The target is 4a-hydroxytetrahydrobiopterin dehydratase from Flavobacteriales.

Target sequence: MISWKVKNDYLVKTFELSSFTECVDLLNEVTDIAEELQHHPDVSIKDYKYITFKLRTHDADAVTDQDWQLAKAIDDLQRSLS

Starting nanobody, numbered sequentially along the chain: QVQLVEYGGGSVQAGGYLRLSCVASGSIFRLHVMGWYRQAPGKERELVASIFRRGITKYADSVKGRFTISRDNAKNTVYLQMNSLKPEDTAVYYCAAVTFVYGSKEYWGQGTQVTVSS

All structures and outcomes described here were computed rather than measured, and remain unverified predictions.

## Variant 1: F29S

The nanobody replacement F29S, in CDR1, scored about level with the starting design. The phenylalanine had rested against target E36, whereas the serine made no lasting contact with the target. That contact therefore seemed to contribute little. The starting design remained the template, the best design so far and the basis for the next variant.

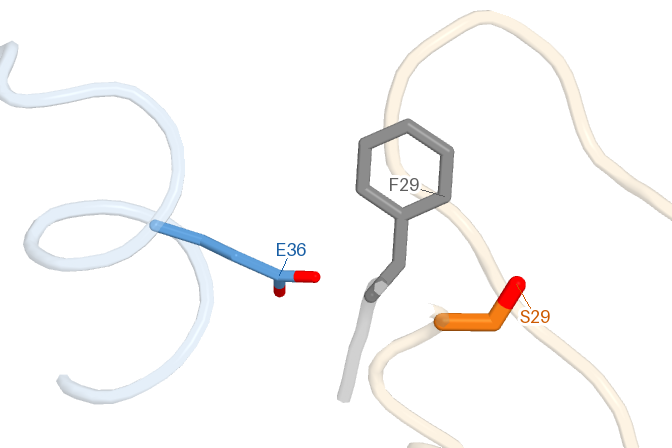
F29S near target E36, with the old side chain in gray, the new one in orange and target residues in blue. The close-ups each come from a single predicted structure, whose polar contacts are dashed; a bond that most other predictions lack is treated as absent in the text.

## Variant 2: K58M/Y102T

K58M/Y102T came out behind in the prediction and was dropped. In CDR2, K58 had hydrogen-bonded to the backbone of the target's last residues, S80, L81 and S82. Methionine still lay against L81 but had no donor for those bonds. In CDR3, threonine gave up the contacts of Y102 with target L37 and Q69. Either loss could have been responsible.

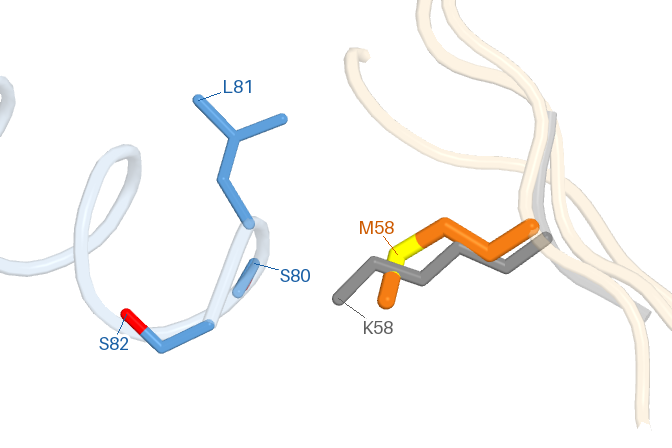
K58M beside target S80, L81 and S82.

## Variant 3: F100R

F100R was computed to be strongly unfavorable, and the template was unchanged. The CDR3 phenylalanine had sat against target I33, A73, D76 and L77, a largely nonpolar helical surface. With arginine, the model could not place the nanobody reliably. A charged group was probably a poor substitute for the ring on this surface, even with the acidic D76 nearby.

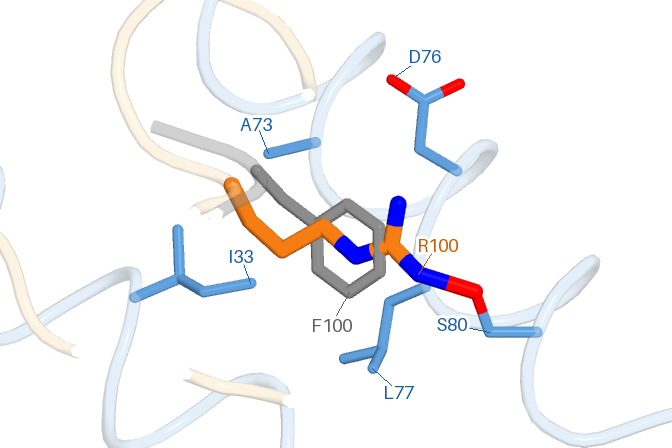
F100R with target I33, A73, D76, L77 and S80.

## Variant 4: I56T

With I56T, the modelled interface improved. Threonine retained the contacts of this CDR2 position with target D25, E29 and L81, and added hydrogen bonds to E29 through both side chain and backbone. The backbone of neighboring G55 also bonded to E29.

Threonine is branched like isoleucine but carries a hydroxyl, which likely suited a spot between a leucine and a carboxylate. Some contacts lapsed elsewhere, including the salt bridge from nanobody R54 to target D32. This variant became the template.

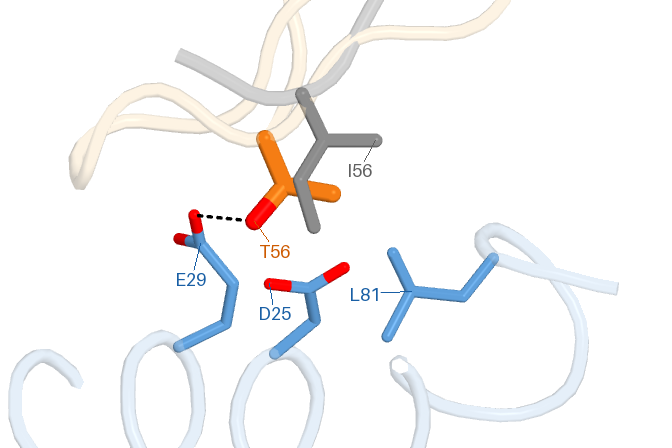
I56T among target D25, E29 and L81.

## Variant 5: R30K

R30K ranked lower than the template and was not kept. In CDR1, R30 had formed a salt bridge with target D32 and a hydrogen bond to its backbone. Lysine preserved the contacts with target E36 but lost those with D32, although nanobody R54 regained its own bridge there. Arginine's broad guanidinium group can engage several acceptors at once, which may explain why conserving the charge was insufficient.

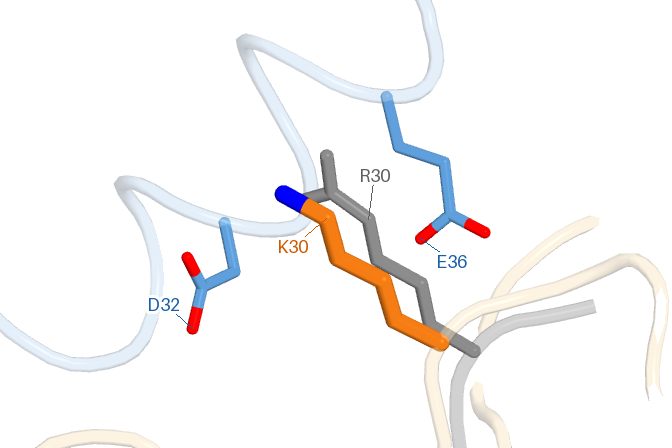
R30K next to target D32 and E36.

## Variant 6: F52K

F52K scored far below the template, which stayed in place. This CDR2 ring had lain against target E29, L77, S80 and L81. Lysine still touched E29 and L77 and hydrogen-bonded to the L77 backbone, but left S80 and L81. Other nanobody residues met L81, while T56 lost it and K58 lost its bond to S80. The new polar contact apparently could not compensate for removing a hydrophobic cover from the leucines.

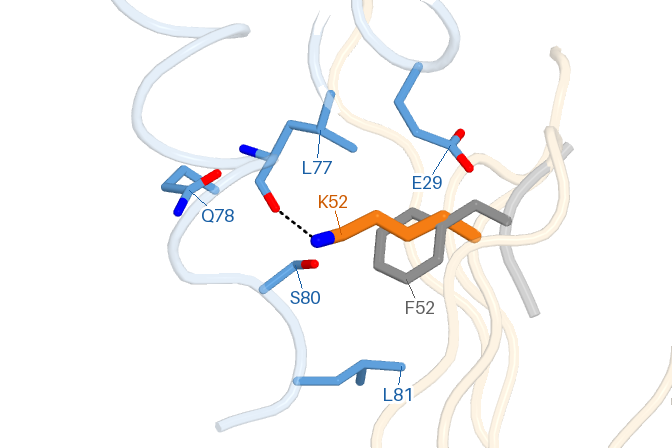
F52K with target E29, L77, Q78, S80 and L81.

## Variant 7: R30K/H32N

The CDR1 pair R30K/H32N was computed to be unfavorable and was set aside. This time lysine kept the salt bridge to target D32, but not the hydrogen bonds involving the backbone that R30 had made with D32 and E36. H32 had contacted target I33 and hydrogen-bonded to E36, whereas asparagine only grazed I33. The backbone bonds from nanobody G55 and T56 to target E29 also disappeared. Since R30K had already fallen behind alone, the result said little about H32N.

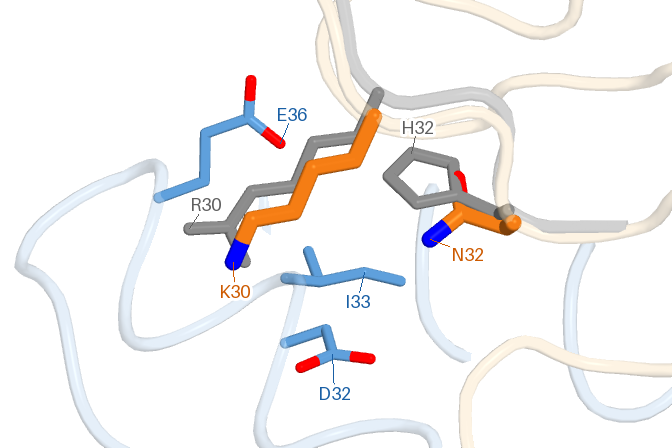
R30K/H32N alongside target D32, I33 and E36.

## Variant 8: F100T

The modelled interface deteriorated sharply with F100T, so phenylalanine was retained. In this template the ring reached target A73, D76 and L77, while threonine reached only D76. Nanobody K58 also lost its bond to the target S80 backbone. Together with F100R, this suggested that the site needed nonpolar bulk, which neither a charged side chain nor a small polar one supplied.

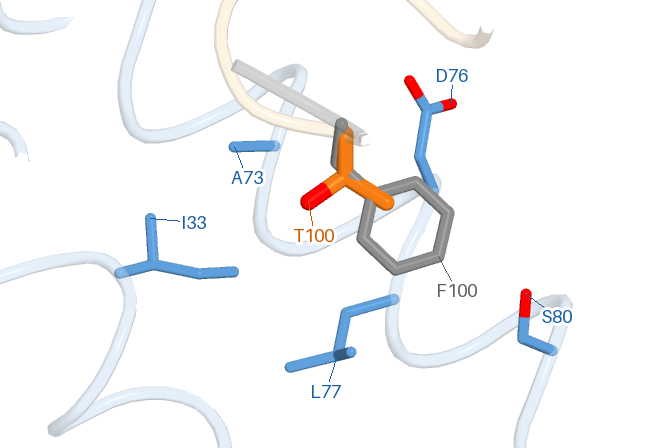
F100T facing target I33, A73, D76, L77 and S80.

## Variant 9: H32N/V101A

H32N/V101A came out ahead in the prediction. Asparagine again gave up the histidine's bond to target E36, and only brushed D32 and I33. In CDR3, alanine kept the valine's contacts with target E36 and L37, and its backbone formed a hydrogen bond to Q69. Nanobody F100 gained contact with target I33 and S80, and Y102 with E36.

The smaller side chain may have let CDR3 settle more snugly, but neither replacement was tested alone, so the credit could not be divided. Both passed into the new template.

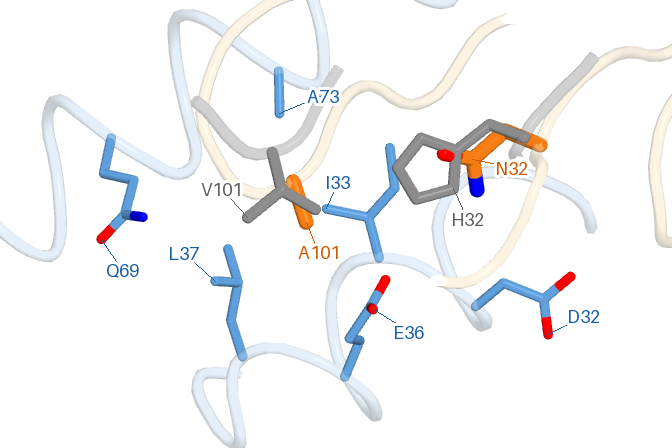
H32N/V101A with target D32, I33, E36, L37, Q69 and A73.

## Variant 10: R54G

R54G scored below the template and was discarded. The CDR2 arginine had stretched across target N28, E29 and D32, hydrogen-bonding to N28 and, in this template, forming a salt bridge with D32. Glycine offered only backbone bonds to N28 and E29, and the backbone of nanobody R53 lost its bond to E29. The long, positive side chain probably mattered on this acidic helix, and glycine may also have loosened the loop.

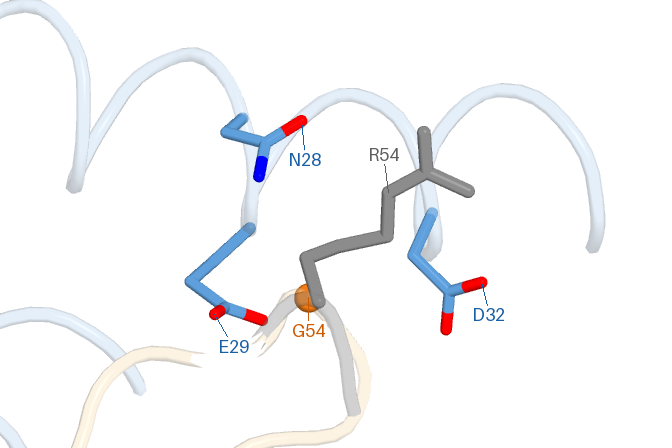
R54G near target N28, E29 and D32.

## Variant 11: Y102V

Y102V ranked much lower, leaving the template as it was. The tyrosine had leaned on target E36 and L37, but valine held no persistent target contact. Threonine, similar in shape, had likewise lost contact in variant 2. A short, branched side chain, whether polar or not, seemed unable to span the distance that the aromatic ring covered.

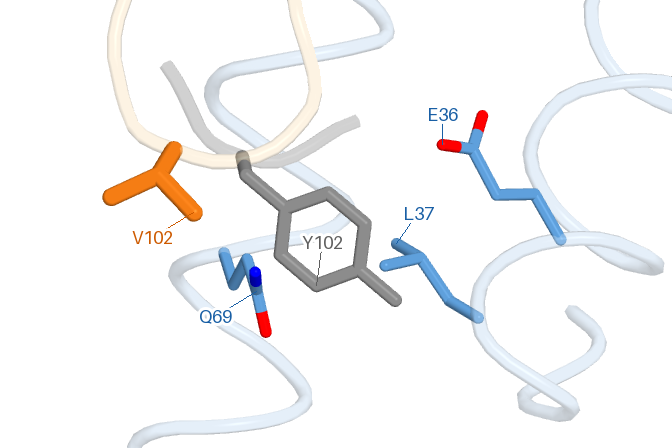
Y102V with target E36, L37 and Q69.

## Variant 12: S104R

S104R made no appreciable difference to the prediction and was not adopted. The CDR3 serine had hydrogen-bonded to target D76, while arginine made only glancing contact with K72, D76 and S80. No salt bridge formed despite the nearby carboxylate. The lost hydrogen bond was apparently dispensable, or else was offset by these loose contacts.

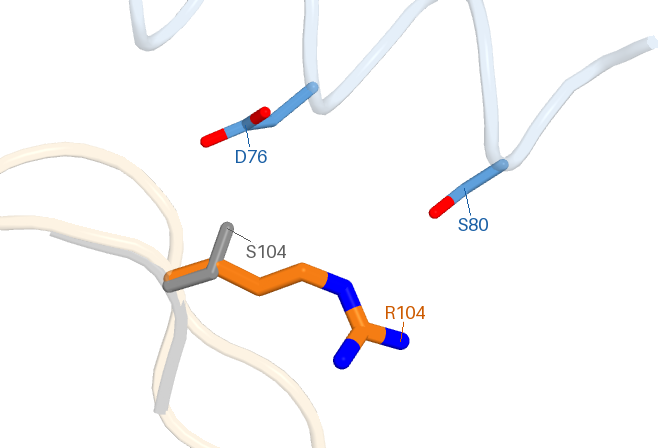
S104R beside target D76 and S80.

## Variant 13: R53S

R53S was computed to be favorable and became the template. In CDR2, R53 had lain against target D32 and formed a salt bridge with it. Serine kept the backbone bond to target E29 and added side-chain hydrogen bonds to both E29 and D32. Nanobody R54 gained contact with target T31 and F29 with E36, while R30 let go of E36.

Because R30 and R54 already supplied positive charge near D32, another arginine may have been redundant. A compact hydroxyl appeared to fit the two carboxylates better.

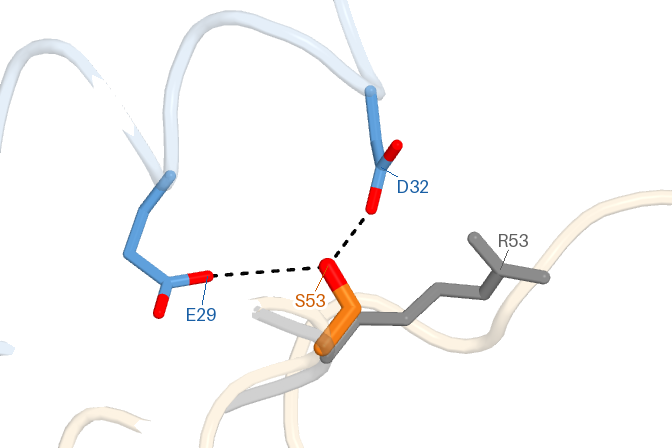
R53S with target E29 and D32.

## Variant 14: F100K/S104N

F100K/S104N fell far behind in the prediction and was not carried forward. Lysine touched target D76 and L77 and hydrogen-bonded to S80, but abandoned the ring's contacts with I33 and A73. Asparagine rested against D76 without the serine's hydrogen bond. The effects were not separated, although the earlier results at positions 100 and 104 made loss of the ring the likelier cause.

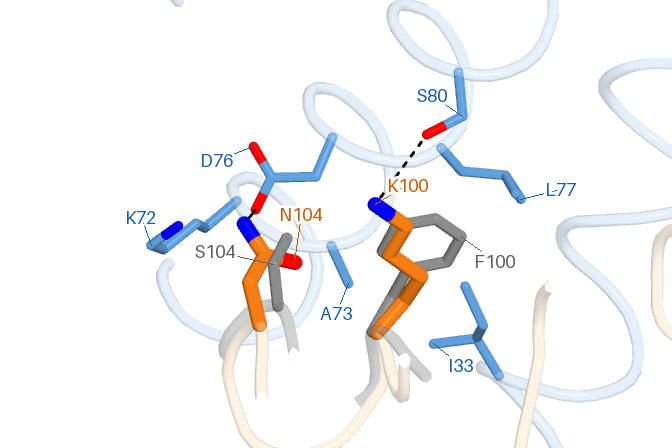
F100K/S104N with target I33, K72, A73, D76, L77 and S80.

## Variant 15: F52K/F100I

With F52K/F100I, the modelled interface deteriorated, and the template was kept. K52 again left target S80 and L81, this time hydrogen-bonding to Q78 as well as the L77 backbone. I100 preserved contact with target A73, D76 and L77 but missed I33.

The setback was milder than for F52K alone, but the templates differed and the contacts did not explain the gap. Isoleucine's own effect at position 100 remained uncertain.

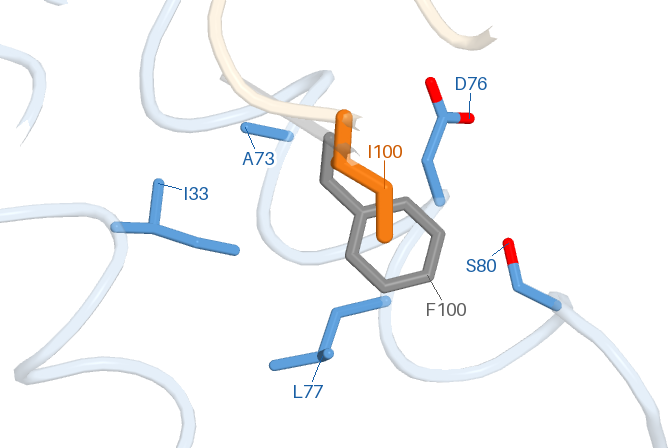
F100I against target I33, A73, D76, L77 and S80.

## Variant 16: A101G

A101G ranked lower, so alanine stayed. Glycine maintained the backbone bond to target Q69 but lost contact with E36 and L37, and the side chain of nanobody S53 lost its bond to target E29. The alanine methyl group was probably providing useful packing, and removing it may also have made CDR3 more flexible.

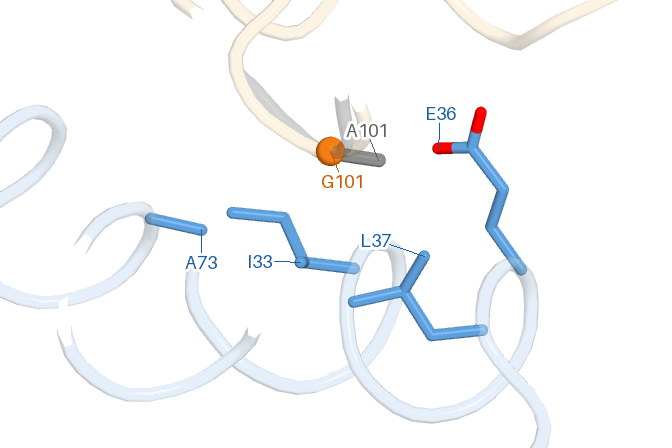
A101G near target I33, E36, L37 and A73.

## The resulting design

The best design overall was variant 13, which carried H32N/R53S/I56T/V101A. It scored far above the starting nanobody, and its interface was predicted with confidence.

Final sequence: QVQLVEYGGGSVQAGGYLRLSCVASGSIFRLNVMGWYRQAPGKERELVASIFSRGTTKYADSVKGRFTISRDNAKNTVYLQMNSLKPEDTAVYYCAAVTFAYGSKEYWGQGTQVTVSS

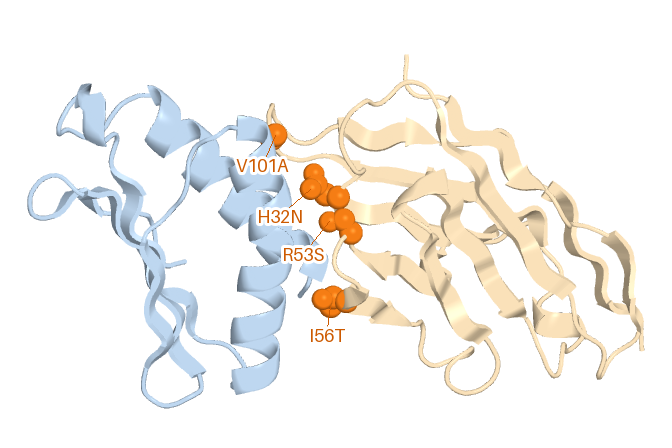
The final complex, with the target in pale blue, the nanobody in pale orange and side chains that differ from the start as orange spheres.

## What the predictions favored against this target

The predictions favored aromatic side chains over the target's nonpolar helical surfaces: nanobody F52 on L77 and L81, F100 on I33, A73 and L77, and Y102 on L37 and the adjacent E36. Every variant that replaced one of these rings fell behind, so charged or short side chains were best avoided there. At position 101, alanine was preferred to glycine.

Along the acidic stretch around target E29 and D32, the model favored small hydroxyl-bearing residues at nanobody positions 53 and 56, together with arginines at 30 and 54. Lysine at 30 and glycine at 54 were unfavorable. K58 donated hydrogen bonds to the backbone at the target's C-terminus, although its contribution was never isolated. Positions 29 and 104 tolerated the single replacements tried, and appeared to matter less for predicted binding.